# Fitting a nanobody to an acidic helical surface

The site on the bacterial addiction module antidote protein poses a mixed chemical problem: its helices set carboxylates right beside methionine and aromatic rings. A nanobody must cover those greasy patches without burying a charge that has no partner. All structures and effects described here came from calculations on the interface, and none from experiment.

Target sequence: MKHEINDFDPAEYLDNDEMIAGYLSDALETQDPAFIADAIGVVARAKGMKRVAEDAGVSRESLYRALSANGNPEFGTVLKVLASLNIKLIAQPDSVKPHNTAA

Starting nanobody: QVQLQESGGGLVQPGGSLRLSCAASGFTDGVTAMSWVRQAPGEGREWVSTIFWISGRTYYADSVEGRFTIARDNVKNTLYLLMDSLKSDDTAVYYCARIDIGYGPKIFEYWGQGTQVTVSS

Backbone model:
Amino acid sequence: MKHEINDFDPAEYLDNDEMIAGYLSDALETQDPAFIADAIGVVARAKGMKRVAEDAGVSRESLYRALSANGNPEFGTVLKVLASLNIKLIAQPDSVKPHNTAA
Amino acid sequence: QVQLQESGGGLVQPGGSLRLSCAASGFTDGVTAMSWVRQAPGEGREWVSTIFWISGRTYYADSVEGRFTIARDNVKNTLYLLMDSLKSDDTAVYYCARIDIGYGPKIFEYWGQGTQVTVSS
Repeated sequence: MKHEINDFDPAEYLDNDEMIAGYLSDALETQDPAFIADAIGVVARAKGMKRVAEDAGVSRESLYRALSANGNPEFGTVLKVLASLNIKLIAQPDSVKPHNTAA
Repeated sequence: QVQLQESGGGLVQPGGSLRLSCAASGFTDGVTAMSWVRQAPGEGREWVSTIFWISGRTYYADSVEGRFTIARDNVKNTLYLLMDSLKSDDTAVYYCARIDIGYGPKIFEYWGQGTQVTVSS
């Protein structure tokens, strides 16, 4: 059964740290900077843009623009935002298949 | 057009095993999370497990962790739920659910028709 496109509240689907990590991990796998920036913005809005902006040391307006499909956030800003979201980046070798690890 | 079709349900004795399948089609750009959700008679829907399609990261409800395994086959575009150590409390209709997240807050939610799992007590 199919649902139409609508303005769902992202918090309904991104309601815990594991789901947030899974979503961001898949966004990172796309290797698309515009999609990745936008995806981090989706999570930041779900967690509260005011709080995330305060933690990252930037204005809400600046953060909203940076974390959009047309944004190009500085990497330092990205790291601060991810820290506010309780997300740590881990490097792993590139492969054509996902790792078979327990979550 | 996304289509979800579950199969593999049936009657099994306590302690037994089953494998559910969900054939999926119509993938789009963006992140796809696929889940199993179950509904026992007279009960609300209970989330069972989720897999994020690209990374393969998996998450389980406490009630099934250690007994159930969610998996996917990227070639056949098929989601699986391997159920071991089944209990009467696992009796339910099991639904395959899919959430696609595109740019911005565009979220698409899809559900299959369900497959019945009955664990005799």

At the start, the nanobody's CDR2 lay along the target helix from E18 to E29, while CDR3 reached target Y13, Y23, F35 and D38. Each mutant was built from the best design so far and compared with it. Every replacement was in the nanobody.

## 1. I54L and R57L

I54 packed against target D26 and E29, its backbone hydrogen-bonded to D26, while R57 grazed target A21, G22 and S25. With leucine at both positions, predicted affinity rose, and both were carried forward. The contacts stayed the same, so they do not explain the gain.

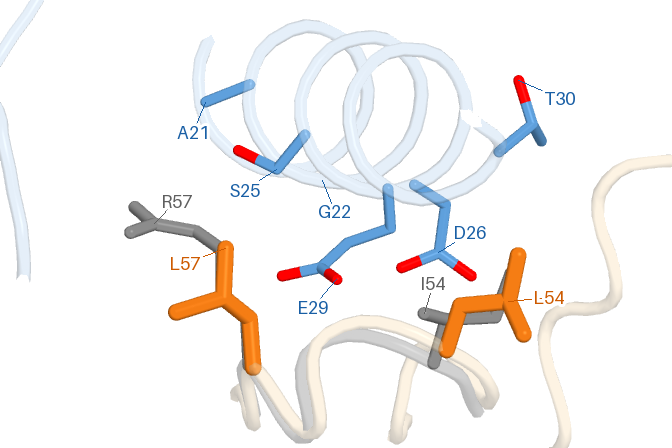
I54L and R57L near target A21, G22, S25, D26 and E29, with old side chains gray, new ones orange and target residues blue. Dashes in these pictures mark polar contacts in a single prediction; the text counts only contacts that most of the models share.

## 2. F52W

F52 lay across target M19, G22, Y23 and D26. The tryptophan mutant was predicted to bind better and became the best design so far. W52 met the same residues in a shifted pose. Glycine leaves a hollow on a helix, and the larger ring probably covered the one at G22 more fully.

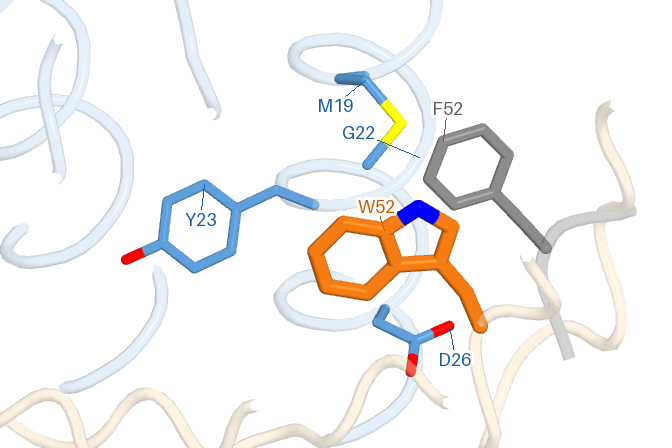
F52W against target M19, G22, Y23 and D26.

## 3. W52Y and Y103H

W52 covered that hollow, while Y103 hydrogen-bonded to target D32 and rested on A34, F35, D38 and A69. Predicted affinity fell sharply. Y52 traded packing on target M19 for a hydrogen bond to its backbone, and H103 made only glancing contacts. Shrinking either ring may have loosened the fit.

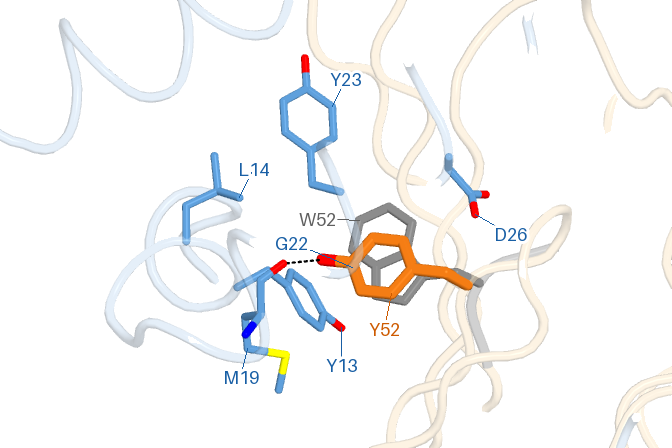
W52Y beside target M19, G22, Y23 and D26.

## 4. T50V and W52S

T50 and W52 both touched target M19, with the indole extending to D26. This mutant was far less likely to bind, by the model, and could not be placed reliably. Losing the large ring is a plausible cause, although T50V was not tested separately.

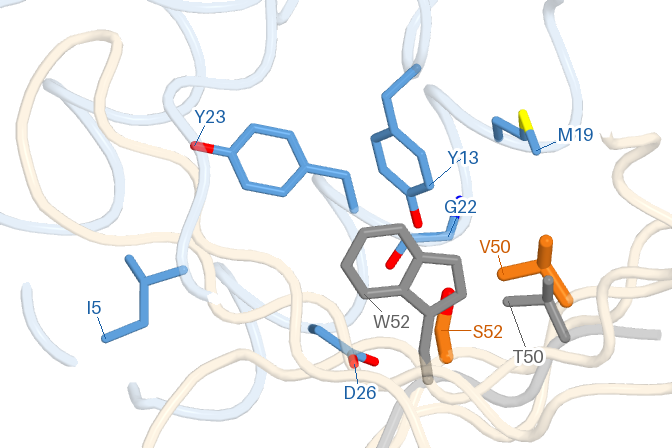
T50V and W52S with target Y13, M19, G22, Y23 and D26.

## 5. Y59R and Y103M

Y59 leaned on target E18 and hydrogen-bonded to its backbone, while Y103 occupied the patch around target F35. Predicted binding was essentially unchanged, and neither replacement was kept. In a shifted pose, R59 formed a salt bridge with E18, and M103 covered target A34, F35 and D38. These contacts may have offset the lost hydrogen bonds.

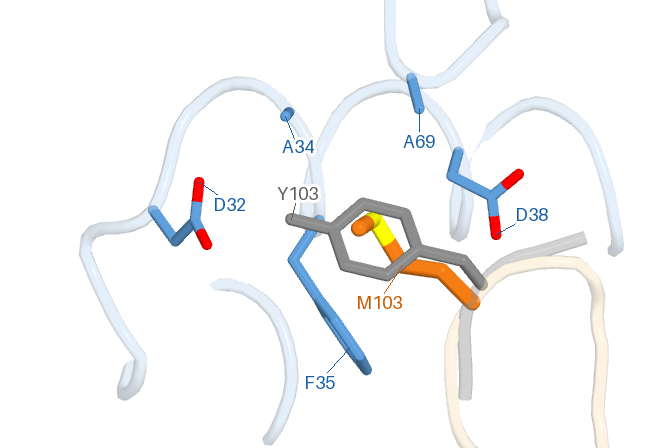
Y103M among target D32, A34, F35, D38 and A69.

## 6. G104N and E109V

The G104 backbone hydrogen-bonded to target D38 and R45. E109 touched target I5 and F8 and hydrogen-bonded to Y13. The pair was predicted to be tolerated, without gain. As the pose moved, N104 kept only D38 and V109 only F8, suggesting that the bonds to R45 and Y13 were dispensable here.

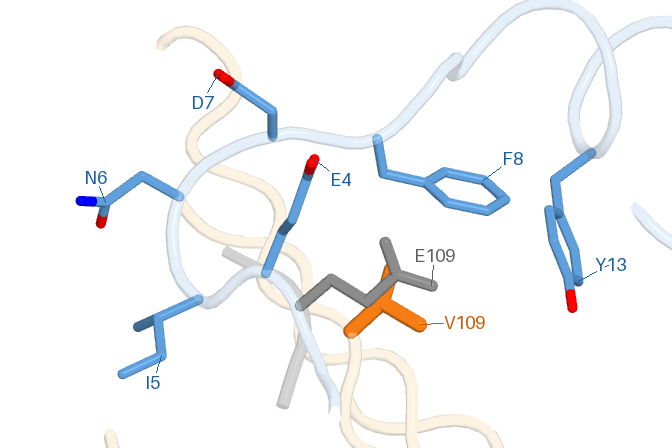
E109V near target I5, F8 and Y13.

## 7. L54F and L57P

L54 sat against target D26 and E29, and L57 skimmed target G22 and S25. Predicted binding was greatly reduced. P57 gained packing on target E18, M19 and G22, but F54 hardly reached D26, and nanobody W52 and W53 lost their hold on it. Either the bulky ring or proline's constrained backbone could have displaced CDR2.

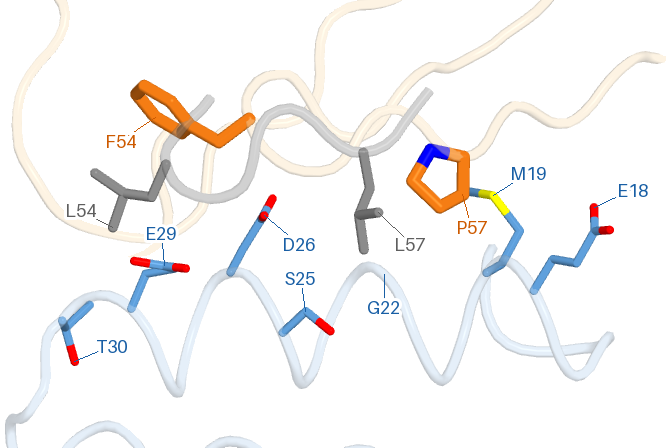
L54F and L57P along target E18, M19, G22, D26 and E29.

## 8. I99L and I107L

I99 contacted target Y13, and I107 contacted target F8 and P10. Predicted affinity held about level. L99 retained Y13, while L107 retained only P10. This hydrophobic patch seemed indifferent to where the side chains branched.

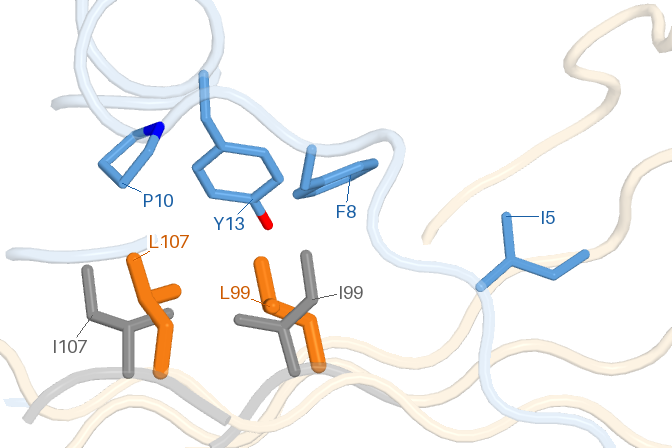
I99L and I107L beside target F8, P10 and Y13.

## 9. I101Y

I101 rested on target Y23. Tyrosine left the nanobody about as likely to bind, by the model. Y101 met the same ring, so its extra bulk apparently added little.

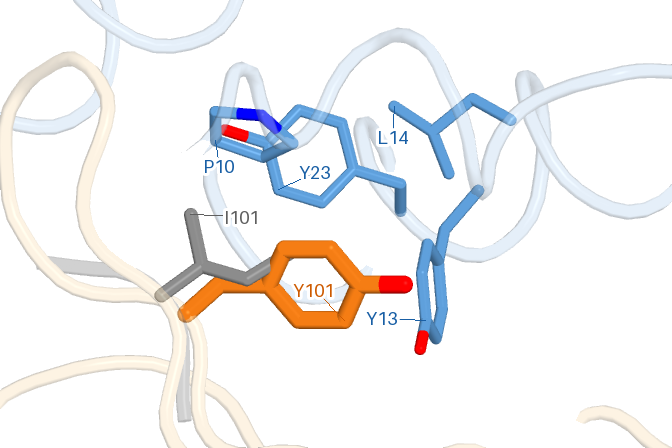
I101Y near target P10, Y13, L14 and Y23.

## 10. Y59R and I107Y

Y59 held target E18, while I107 lay on target F8 and P10. The mutant was predicted to bind worse. R59 again paired with E18, but the pose shifted, Y107 touched only F8, and nanobody P105 left target V42. Since Y59R was tolerated in mutant 5, suspicion falls on the bulkier Y107, though neither replacement was isolated.

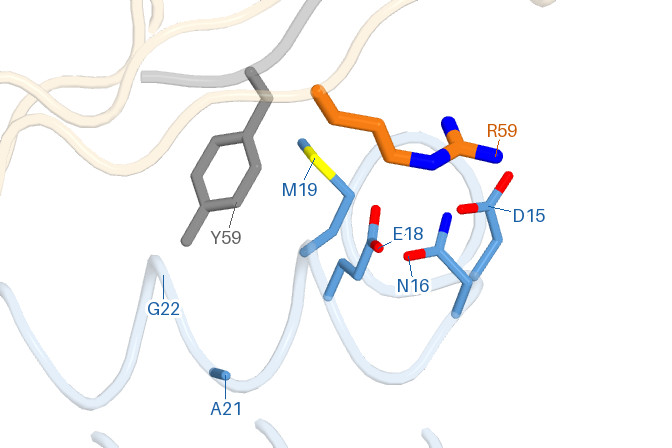
Y59R beside target E18 and M19.

## 11. W52F and E109F

W52 spanned target M19, G22, Y23 and D26, and E109 reached target I5, F8 and Y13. Together the replacements were predicted to be damaging. F52 kept the same neighbours, whereas F109 found no stable partner. Undoing the favorable F52W probably accounted for at least part of the loss.

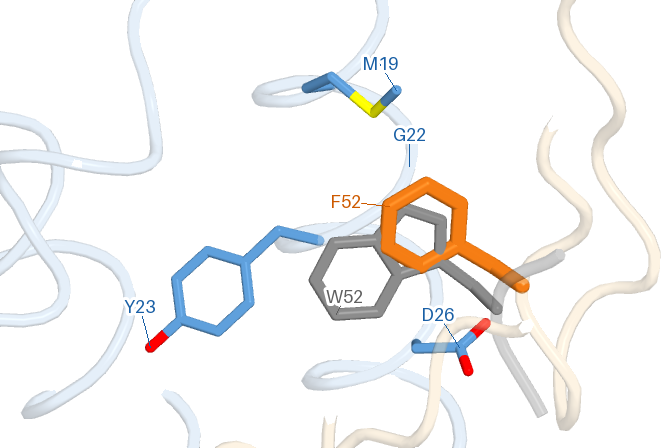
W52F against target M19, G22, Y23 and D26.

## 12. G104D and I107T

G104 bonded through its backbone to target D38 and R45, and I107 covered target F8 and P10. There was little change in predicted binding. In an altered pose, D104 kept the D38 bond, touched target V42 and formed a salt bridge with R45, while T107 lost F8. Gains and losses may have cancelled.

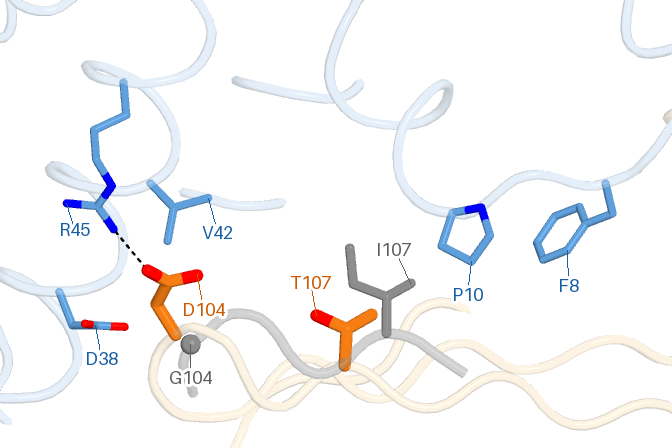
G104D and I107T with target F8, P10, D38, V42 and R45.

## 13. T50G and S55T

T50 touched target M19, and S55 hydrogen-bonded to target D26 through both backbone and hydroxyl. Predicted affinity stayed about the same. The pose moved and G50 lost M19, but T55 preserved both bonds and packed against target S25, D26 and E29. Its added methyl group perhaps compensated.

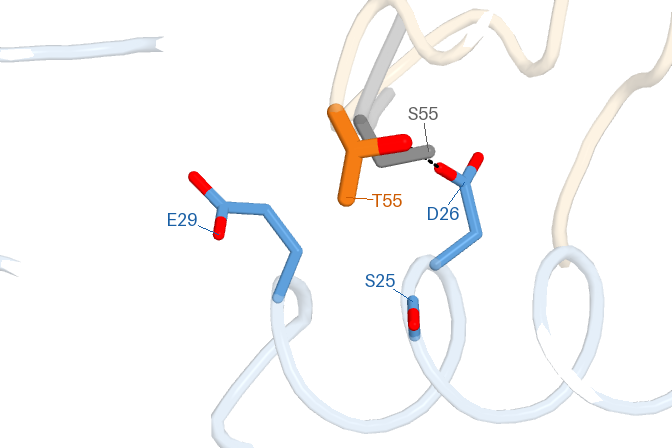
S55T beside target S25, D26 and E29.

## 14. I99L and F108K

I99 lay against target Y13, whereas F108 had no lasting target contact. These replacements were predicted to be neutral, leaving mutant 2 the best design so far. Neither new residue engaged the target steadily, suggesting that the contact between position 99 and Y13 contributed little.

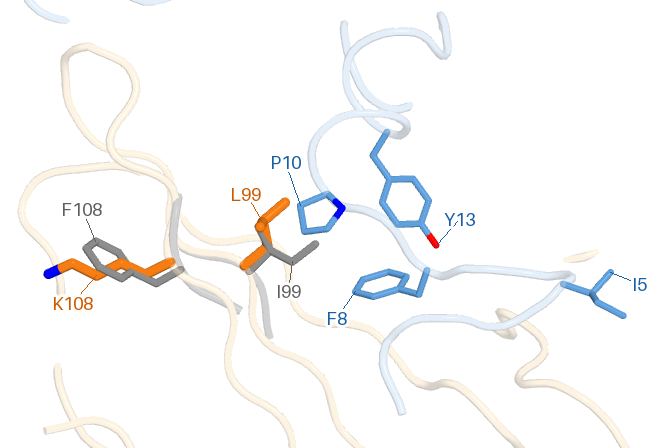
I99L and F108K near target I5, F8, P10 and Y13.

## 15. W52F and E109D

W52 lay over target G22 and its neighbours, while E109 contacted target I5, F8 and Y13. The mutant was predicted to bind far worse. F52 kept its partners, but D109 lost its own, and nanobody V31 and Y103 stopped packing on target Y23 and D38, respectively. The loss exceeded that of mutant 11, so the shorter acid probably compounded the cost of the smaller ring.

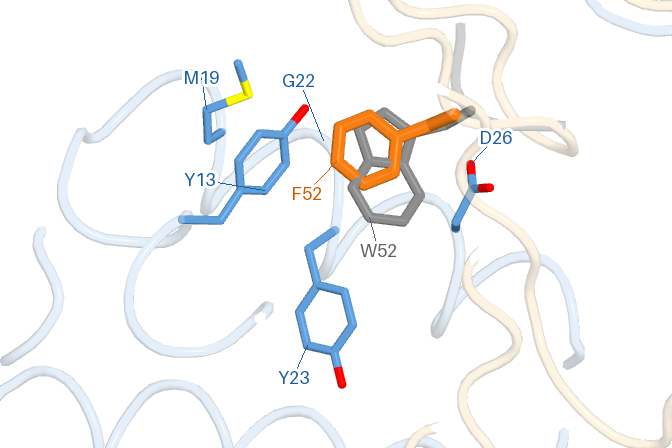
W52F with target Y13, M19, G22, Y23 and D26.

## 16. L54D

L54 packed against two target acids, D26 and E29. With this single replacement, predicted affinity fell steeply, and no dependable pose emerged. A third carboxylate was probably repelled by both, just where the CDR2 backbone had approached D26.

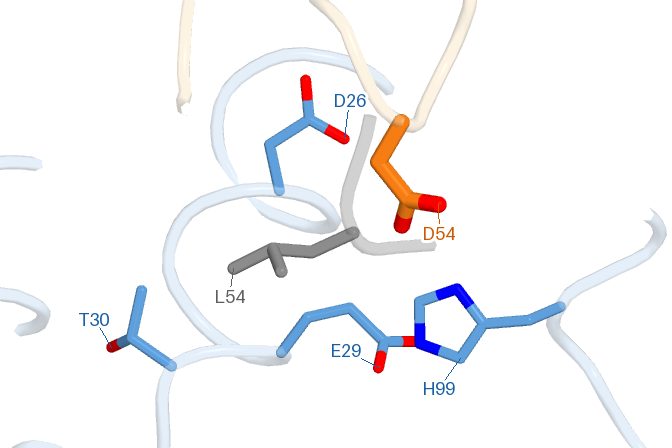
L54D near target D26, E29 and T30.

## 17. G56Q and P105G

G56 only brushed target D26, and P105 rested on target V42. The pair was predicted to be advantageous, and both replacements joined the best design so far. Q56 still just brushed D26, and G105 grazed target D38 and V42. These contacts do not explain the improvement, and neither replacement can be credited alone.

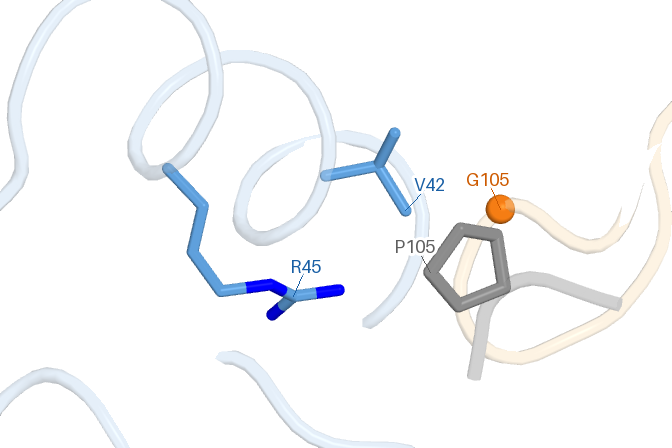
P105G beside target V42 and R45.

## 18. T32K

T32, in the nanobody's CDR1, made marginal contact with target D26. Lysine made binding much less likely, by the model. K32 packed against target F35 without forming a salt bridge, and in the shifted pose nanobody T50, S55 and I99 lost their packing on target M19, S25 and Y13, respectively. The long side chain may have levered the nanobody out of position.

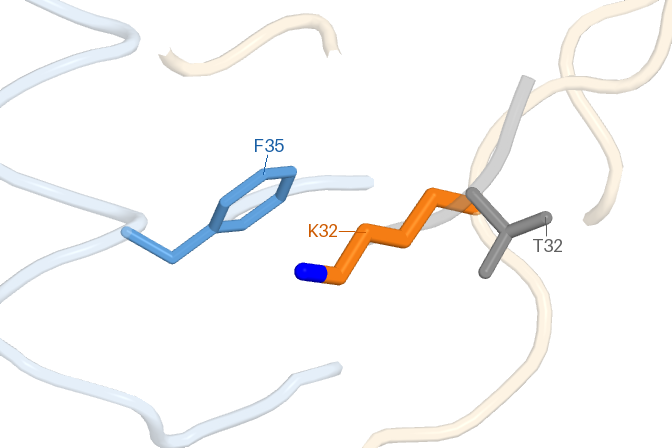
T32K near target F35, with the old nanobody laid onto the new pose.

## 19. G30R and V31G

G30 skimmed target F35, while V31 nestled against target Y23, D26 and F35. Predicted binding was severely reduced. Both new residues made only faint contacts, and the nanobody's W53 backbone lost its bond to D26. Removing valine's packing is the likelier cause, though arginine may also have disturbed the loop.

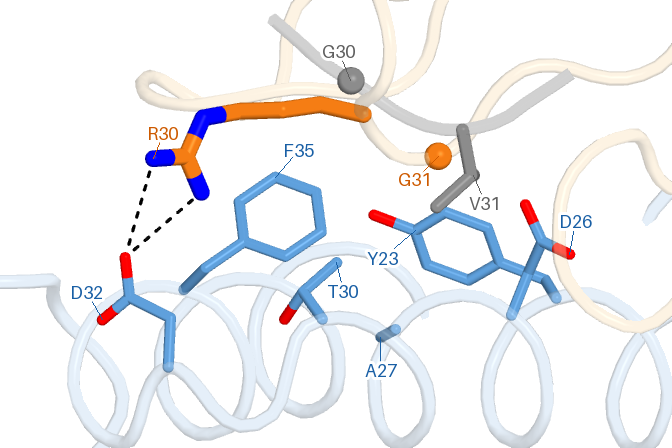
G30R and V31G near target Y23, D26 and F35.

## What this target wants

Mutant 17 was the best overall, carrying F52W, I54L, G56Q, R57L and P105G. It was predicted to bind far better than the start, with moderate confidence in the modelled interface.

Final nanobody: QVQLQESGGGLVQPGGSLRLSCAASGFTDGVTAMSWVRQAPGEGREWVSTIWWLSQLTYYADSVEGRFTIARDNVKNTLYLLMDSLKSDDTAVYYCARIDIGYGGKIFEYWGQGTQVTVSS

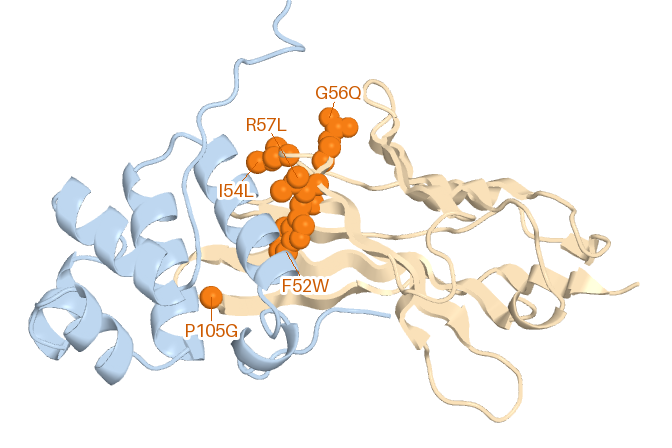
The final complex, with the target pale blue, the nanobody pale orange and side chains that differ from the start as orange spheres.

The predictions favored an interface centred on target G22 and D26. Tryptophan at nanobody position 52 covered G22 and was the only replacement predicted to help when made alone. The backbone of nanobody residues 53 to 55 and a small hydroxyl side chain at 55 supplied hydrogen bonds to D26, flanked by aliphatic packing from V31 and L54.

Farther out, the predictions accepted tyrosine or arginine at 59 against target E18, tyrosine or methionine at 103 against target F35, and varied side chains at 104, whose backbone held target D38. They argued against an acid at 54, lysine at 32 and smaller residues at 52. With less certainty, because the replacements came in pairs, they also disfavored removing the side chain at 31, shortening E109 to aspartate, or combining phenylalanine at 54 with proline at 57.